# Reading an Interface: A Nanobody on a Bacterial Regulator

The target is an iron-only hydrogenase system regulator from Bacteroidota, and the chain used here may be one domain of it. The binder is a nanobody, a single antibody domain that recognizes its target mainly through three loops, CDR1 to CDR3. Both chains are numbered sequentially. The structures were modelled, and whether an edit helped, hurt or left binding unchanged was likewise judged by computation, not measured.

Target sequence: MKEIRILGLLIIDRIKEAGQTQRLLTDNAAIIRSRLGFHEVTEATCSRTGVILLQLTGSSDQQDLLEASLRALRGVEVQRMRFEL

Starting nanobody: QVQLVESGGGLVQPGGSLRLSCAASGFTFTDYFMNWYRQVPGQGLEWVTSIEDDGDARYADSVKGRFTVSRDNPKSTVSLQMNSLKPEDTGVYYCMALYLGGKPSAHWGQGTQVTVSS

The two are predicted to dock like this:
């Protein structure tokens, strides 16, 4: 059964987790079809909270591993959206 | 040879409890994040909980306050205490070991069936 998986990442203001997140995304670029990032701006201070949307491709095993790796990072919350084709 | 063997599944009434166990071998247990996933009928594979080598645990919103994960590093086991079980918790529960100390990799168990029905 073919599926489309989209991951929503909420990146909470943690410098170490931001660097690890970027490395995982770079290392897995081959299975990331599309990436959309948002910068959150607040009145008092510039927040490092960010949202990234990833449209995935590749095998289910590759997608599962990337998703699990992102969930393991402190300061990253992951939500999955799945469409069956 | 890497092995993850789940046990403790079964049939239980709503509101009941079960304790799942996962015995690991063939790798350095303390290098891995341990995870529970479930395959729920009519849905895909769903993350349930993760526990780091130091015991720090995270839970899916749907199980927070009802499930407790723990690990015994000397015995290379991870356990999932499931309380206040609901019919929607029915599924095949998989133990998964995740390595992030280099190139990410994962090992999966074969699963244990949990059925919550009256």
């Amino acid at each position: 059964m073919k599926e489309i998986r989209i991951l929503g990442l909420l990146i909470i203001d943690r410098i170490k987790e931001a660097g690890q997140t970027q490395r995982l995304l770079t290392d897995n670029a081959a299975i990331i079809r599309s990436r959309l990032g948002f910068h959150e701006v607040t009145e008092a201070t510039c927040s490092r909270t960010g949202v990234i949307l990833l449209q995935l491709t590749g095998s289910s095993d590759q997608q599962d591993l990337l998703e699990a790796s992102l969930r393991a990072l402190r300061g990253v919350e992951v939500q999955r959206m799945r469409f069956e084709l | 040879q890497v092995q993850l063997v789940e046990s403790g599944g079964g049939l239980v009434q709503p509101g009941g409890s079960l304790r799942l166990s996962c015995a690991a071998s063939g790798f350095t247990f303390t290098d891995y994040f341990m995870n529970w996933y479930r395959q729920v009928p009519g849905q895909g594979l769903e993350w349930v909980t993760s526990i780091e080598d130091d015991g720090d645990a995270r839970y899916a919103d749907s199980v927070k306050g009802r499930f407790t994960v723990s690990r015994d590093n000397p015995k290379s086991t991870v356990s999932l205490q499931m309380n206040s079980l609901k019919p929607e918790d029915t599924g095949v529960y998989y133990c998964m070991a995740l390595y992030l100390g280099g190139k990410p990799s994962a090992h999966w168990g074969q699963g244990t069936q949990v059925t919550v029905s009256s």

The site combines a helix, a loop and strands. The helix offers small or greasy residues (Leu65, Ala68, Ala72) beside polar and charged ones (Asp61, Asp64, Ser69, Arg71). Leu73 and Arg74 follow in a loop, and Val76, Gln79, Arg80 and Arg82 lie in strands.

In the starting model, binder Phe33, Leu98, Leu100 and Pro104 lay against the helix. Glu52, Asp54 and Asp56 formed salt bridges with target Arg74, and Arg58 hydrogen-bonded to the target's backbone. From the framework, Trp47 packed on target Arg71, and the backbone of Leu45 hydrogen-bonded to target Arg80.

Each step tested its edits on the incumbent, the best design so far.

## 1. p.Phe33Leu with p.Leu100Val

These edits, in CDR1 and CDR3, were predicted to leave binding about level, so the incumbent stayed. Leu33 still packed on target Ala72, as Phe33 had. Val100 gave up Leu100's packing on Ser69 for a faint touch on Ala72, while Pro104 picked up Ser69. Arg58 lost its hydrogen bond to the backbone of Leu73. The gain and losses may have roughly cancelled.

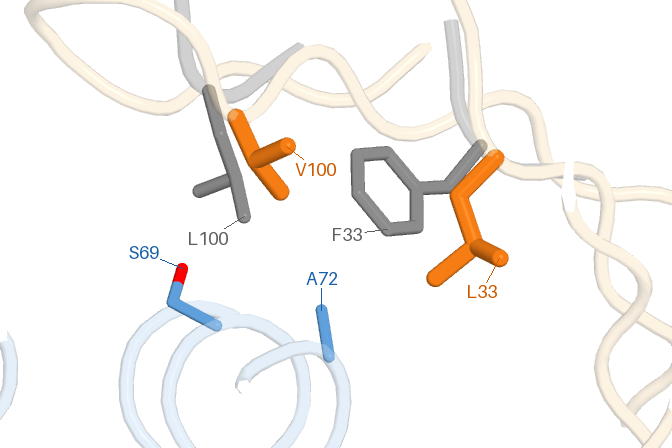
Binder edits p.Phe33Leu and p.Leu100Val near target Ser69 and Ala72, with the old side chains in gray, the new ones in orange and the target's residues in blue. In every panel, a dashed line is a polar contact in that particular model; the text follows the consensus of the predictions, so the two can differ.

## 2. p.Arg58Lys with p.Ala106Met

This pair, in CDR2 and CDR3, was predicted to improve binding and became the incumbent. Lys58 kept the positive charge and still hydrogen-bonded to the backbone of target Arg71 and Leu73, exchanging Ala72 for Val76. Ala106 had only grazed Leu65; Met106 packed on both Leu65 and Asp64. The longer, greasy side chain probably suited Leu65, but the two edits' shares cannot be separated.

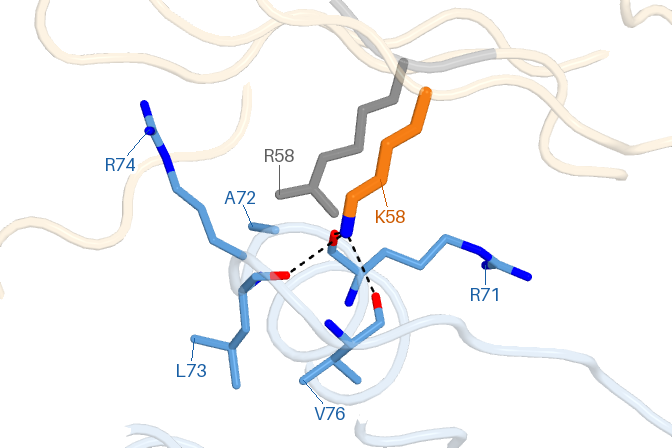
Binder edit p.Arg58Lys near target Arg71, Ala72, Leu73, Arg74 and Val76.

## 3. p.Leu98Asp with p.Pro104Asp

With these two CDR3 edits, the design scored far below the incumbent, which was retained. Leu98 had packed on target Ala68 and Pro104 on Leu65. With both replaced by aspartate, the model no longer placed the binder reliably. Negative charge is a poor match for greasy surface, a likely reason for the loss, though either edit could have done most of the harm.

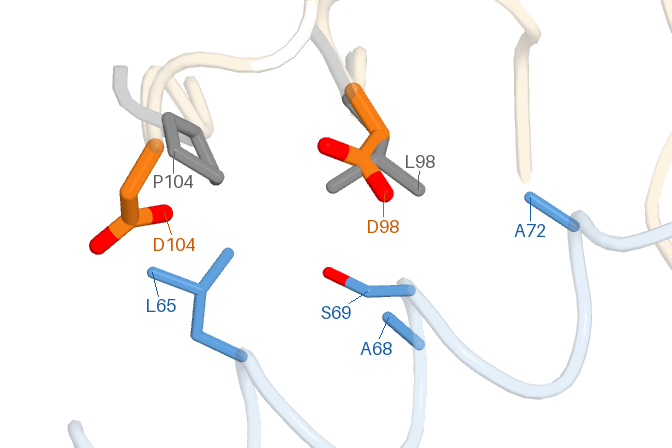
Binder edits p.Leu98Asp and p.Pro104Asp, laid onto the earlier design's pose, near target Leu65, Ala68, Ser69 and Ala72.

## 4. p.Glu52Gln with p.Ser105Phe

Predicted affinity was higher with these edits, in CDR2 and CDR3, and the pair was carried forward. Glu52 had packed on target Arg74 and formed a salt bridge with it. Gln52 kept the packing but replaced the salt bridge with a hydrogen bond to the backbone of Ala72. Residue 105 made only slight contact with Leu65 before and after. The contacts therefore point towards Gln52, without proving that it was responsible.

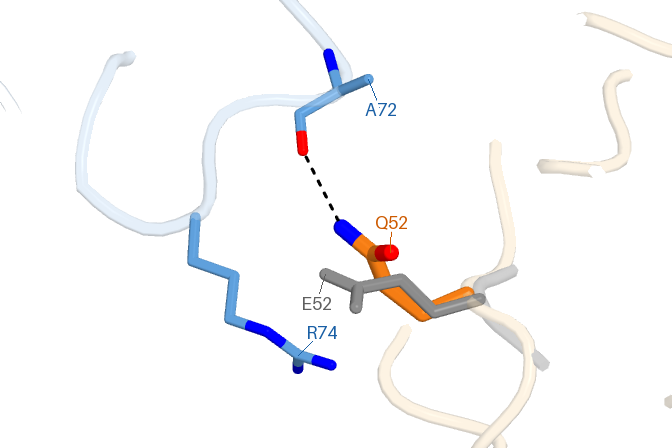
Binder edit p.Glu52Gln near target Ala72 and Arg74.

## 5. p.Phe105Pro

This single CDR3 edit was predicted to preserve binding, and the incumbent stayed. Phe105 had made only slight contact with target Leu65, whereas Pro105 packed on it. Neighbouring Pro104, however, lost its own packing on Leu65. One contact seems to have replaced the other.

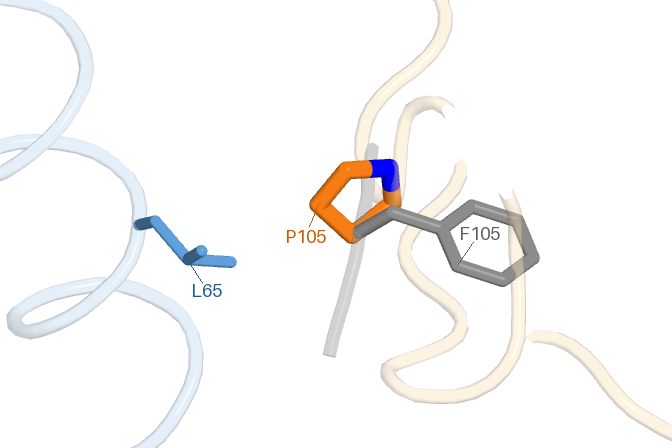
Binder edit p.Phe105Pro near target Leu65.

## 6. p.Phe33Tyr with p.Met106Ser

Together, these CDR1 and CDR3 edits were predicted to diminish binding, and they were dropped. Tyr33 packed on target Ala72 just as Phe33 had. Ser106 kept only a light touch on Leu65, losing Met106's packing there and on Asp64. The small, polar serine is the likelier culprit, but the added hydroxyl of Tyr33 cannot be cleared.

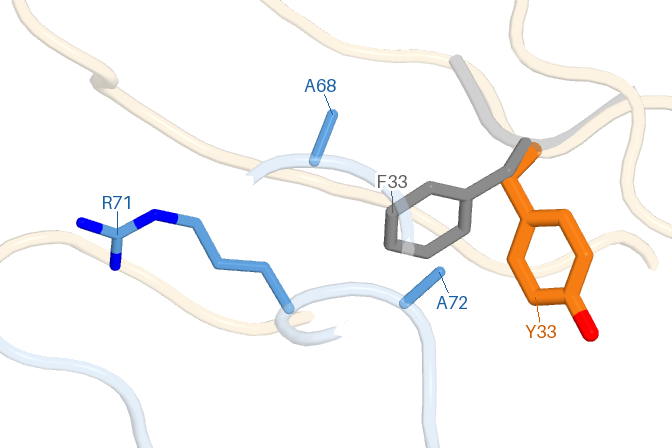
Binder edit p.Phe33Tyr near target Ala68, Arg71 and Ala72.

## 7. p.Gln52Ile with p.Lys58Ile

This CDR2 pair scored below the incumbent, which remained in place. Gln52 and Lys58 had both hydrogen-bonded to the target's backbone, Gln52 at Ala72 and Lys58 at Arg71, Leu73 and Val76. Ile52 instead packed on Ala72, and Ile58 on Arg71. Isoleucine's side chain cannot hydrogen-bond, so lost polar contacts probably explain the drop, in unknown proportions.

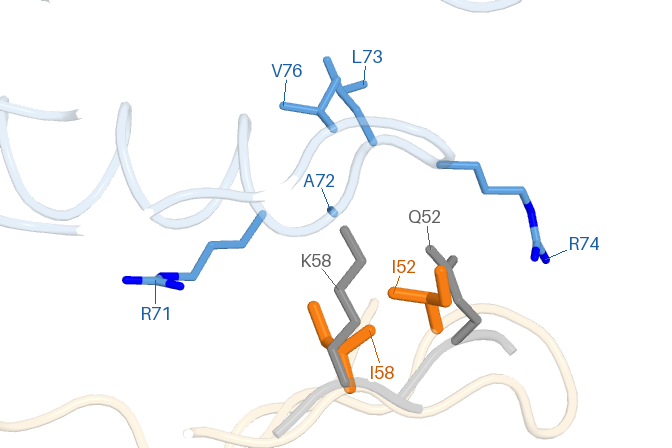
Binder edits p.Gln52Ile and p.Lys58Ile near target Arg71, Ala72, Leu73, Arg74 and Val76.

## 8. p.Pro104Ile with p.Met106Trp

Predicted affinity was far lower with these two CDR3 edits, and the incumbent was kept. Yet Ile104 still packed on target Leu65, as Pro104 had, and Trp106 still packed on Asp64 and Leu65, as Met106 had. The contacts do not explain so large a loss, nor do they show which edit caused it.

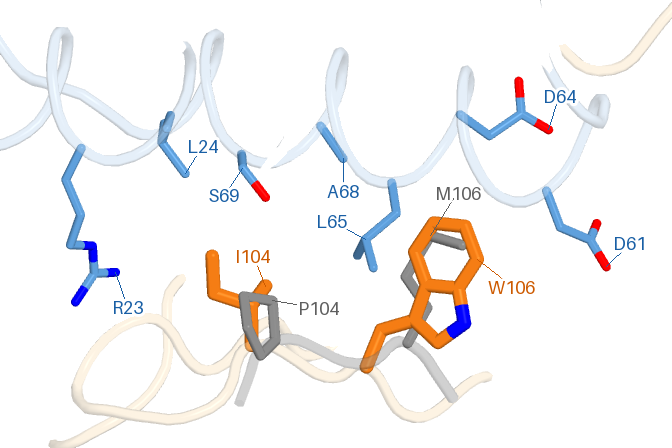
Binder edits p.Pro104Ile and p.Met106Trp near target Arg23, Leu24, Asp61, Asp64, Leu65, Ala68 and Ser69.

## 9. p.Phe33Gly with p.Leu98Ser

These edits, in CDR1 and CDR3, were predicted to impair binding severely, so neither was kept. Phe33 had packed on target Ala72 and Leu98 on Ala68. With glycine and serine there, the modelled placement became unreliable. Both edits removed greasy bulk, the probable source of the damage, but their effects were not separated.

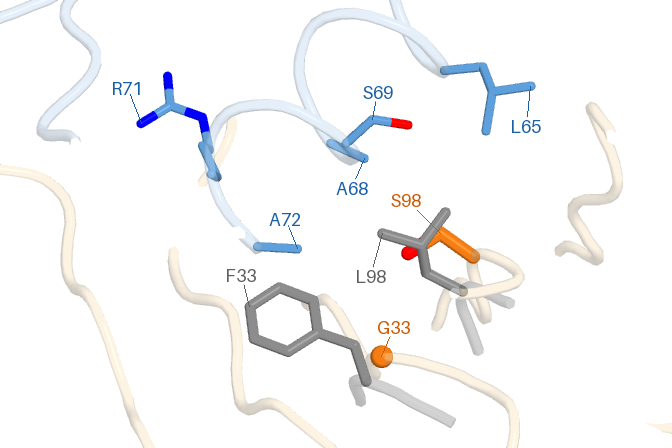
Binder edits p.Phe33Gly and p.Leu98Ser near target Leu65, Ala68, Ser69, Arg71 and Ala72.

## 10. p.Asp53Asn with p.Phe105Ile

The design with these CDR2 and CDR3 edits was predicted to bind about as well as the incumbent, which stayed. Asp53 had only brushed target Arg74, and Asn53 did the same. Phe105's slight contact with Leu65 gave way to no steady contact for Ile105. With so little at stake at either position, a level result is unsurprising.

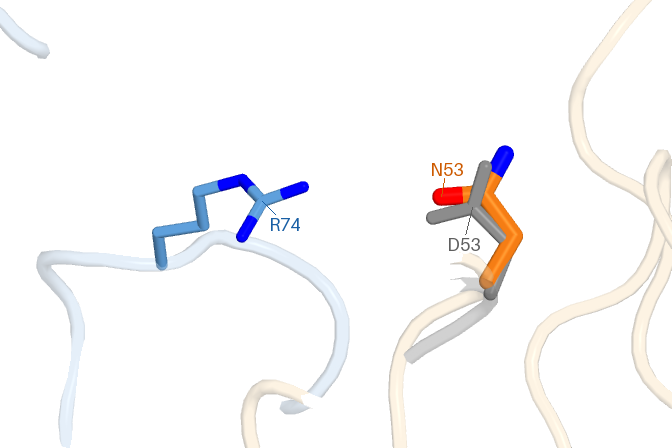
Binder edit p.Asp53Asn near target Arg74.

## 11. p.Pro104Lys

This lone CDR3 edit was predicted to boost binding, and it became part of the incumbent. Lys104 packed on target Leu65, as Pro104 had, while Leu100 lost its packing on Ser69. The contacts alone do not account for the gain. Lysine's positive charge may suit a surface that includes Asp61 and Asp64, although the model showed no salt bridge to either.

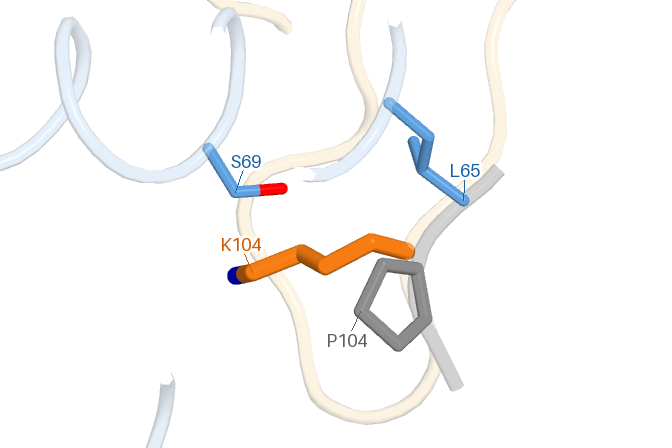
Binder edit p.Pro104Lys near target Leu65 and Ser69.

## 12. p.Asp53Glu

Predicted affinity was essentially unchanged by this CDR2 edit, and the incumbent stayed. In the current model, Asp53 formed a salt bridge with target Arg74, and Glu53 formed one too. Both side chains carry a negative charge, which fits the even result.

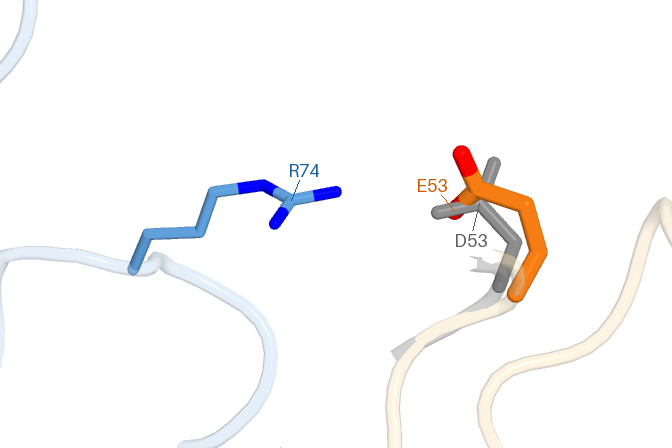
Binder edit p.Asp53Glu near target Arg74.

## 13. p.Phe33Leu with p.Leu98Lys

With these CDR1 and CDR3 edits, the design scored far below the incumbent, and both were discarded. Phe33 had packed on target Arg71 and Ala72, and Leu98 on Ala68; the edited binder had no dependable placement. p.Phe33Leu had been tolerated alongside p.Leu100Val in an earlier background, so suspicion falls on Lys98, whose charge suits Ala68 poorly. That remains an inference.

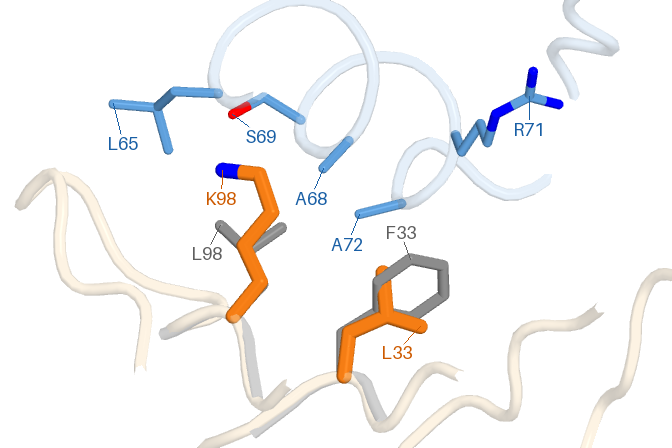
Binder edits p.Phe33Leu and p.Leu98Lys, laid onto the earlier design's pose, near target Leu65, Ala68, Ser69, Arg71 and Ala72.

## 14. p.Lys104Tyr

This CDR3 edit was predicted to diminish binding, so Lys104 was retained. Tyr104 packed on target Leu65, as lysine had, and added Leu24. More greasy contact did not bring a better prediction. Losing lysine's positive charge may have been the cost.

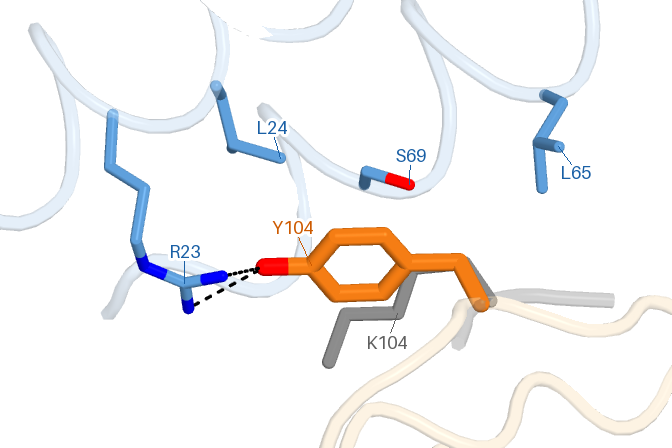
Binder edit p.Lys104Tyr near target Arg23, Leu24, Leu65 and Ser69.

## 15. p.Lys58Trp with p.Leu100Ile

This pair, in CDR2 and CDR3, was predicted to weaken binding greatly, and the incumbent stood. Trp58 packed on target Arg71, Ala72 and Arg74, but kept only the backbone hydrogen bond at Arg71, losing those at Leu73 and Val76. Leu100's faint touch on Ala72 also went. Elsewhere, Phe33 lost its packing on Arg71, Leu98 its packing on Ala68, and Asp53 its salt bridge with Arg74. Tryptophan's bulk may have disturbed these neighbours, though Ile100 was changed too.

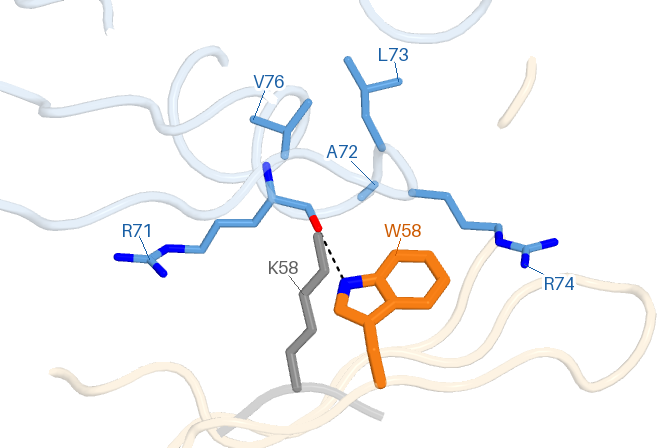
Binder edit p.Lys58Trp near target Arg71, Ala72, Leu73, Arg74 and Val76.

## 16. p.Asp54Ser

Changed alone, this CDR2 residue was predicted to impair binding, and Asp54 was kept. Its salt bridge with target Arg74 vanished, and Ser54 made no steady contact. Asp53 lost its salt bridge with Arg74 as well, Gln52 its packing there, and Phe33 its packing on Arg71. Serine has no charge to offer Arg74, the likeliest root of the loss.

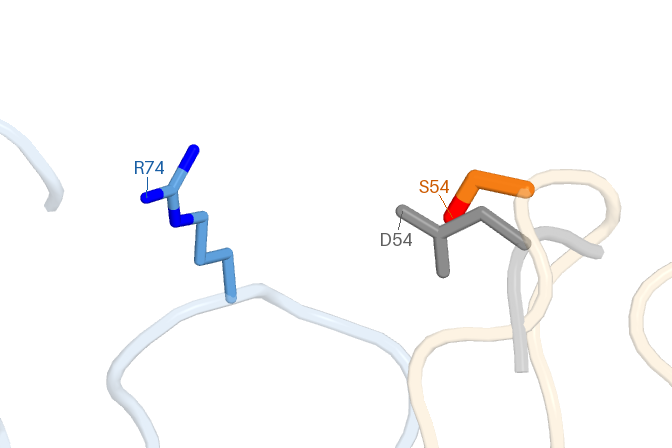
Binder edit p.Asp54Ser near target Arg74.

## 17. p.Asp53Asn

Tested alone on the current incumbent, this CDR2 edit was predicted to leave binding about the same, and it was not carried forward. Asp53's salt bridge with target Arg74 shrank to a slight touch from Asn53. That salt bridge therefore seems to add little, perhaps because Asp54 also engages Arg74.

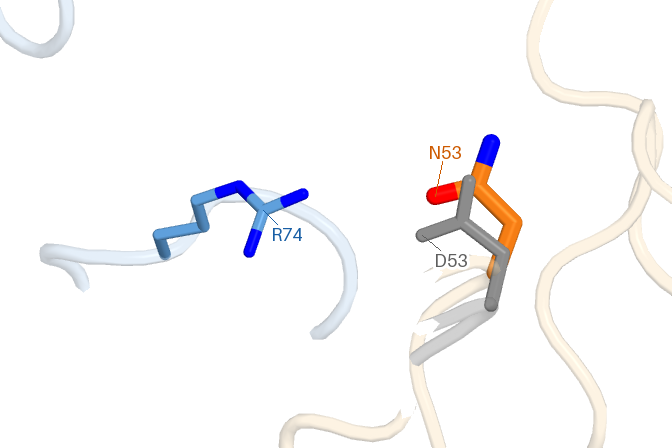
Binder edit p.Asp53Asn near target Arg74.

## The best design

The overall best was the incumbent from step 11, carrying p.Glu52Gln, p.Arg58Lys, p.Pro104Lys, p.Ser105Phe and p.Ala106Met. Its predicted affinity was far higher than the starting design's, and its interface was modelled with confidence.

Best design: QVQLVESGGGLVQPGGSLRLSCAASGFTFTDYFMNWYRQVPGQGLEWVTSIQDDGDAKYADSVKGRFTVSRDNPKSTVSLQMNSLKPEDTGVYYCMALYLGGKKFMHWGQGTQVTVSS

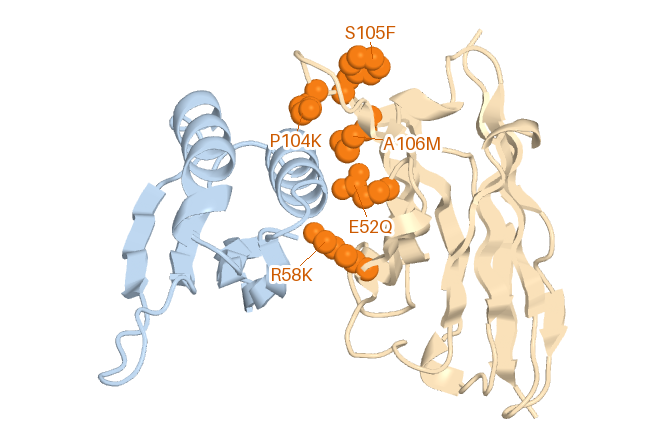
The whole final complex, with the target in pale blue, the binder in pale orange and the side chains that differ from the start as orange spheres.

## What this target wants from a binder

The predictions favored greasy side chains against the helix. Leu98, on target Ala68, looked most sensitive: aspartate, serine and lysine all accompanied large losses, though always beside another edit. Phe33 is a sound choice near Ala72; leucine was tolerated in one pair, while glycine appeared only in a heavily losing one. At 106, methionine suited Leu65 and Asp64 better than serine or tryptophan appeared to, but again only in pairs.

Around Arg74, an acid at 54 was favored, and its removal alone was costly. Position 53 was forgiving, accepting aspartate, glutamate or asparagine. At 52 and 58, the predictions favored polar side chains that reach the target's backbone, glutamine and lysine. Isoleucine at both, or tryptophan at 58, came with losses.

Position 104 gave the clearest lesson in CDR3: lysine was predicted to outperform both proline and tyrosine in single edits. Position 105 mattered little once phenylalanine was present. The framework contacts from Leu45 and Trp47 were never tested, so keeping them is the cautious choice.

Above all, the predictions advise against putting charge or polarity at 98, removing the acid at 54, or trading backbone hydrogen bonds for greasy bulk in CDR2.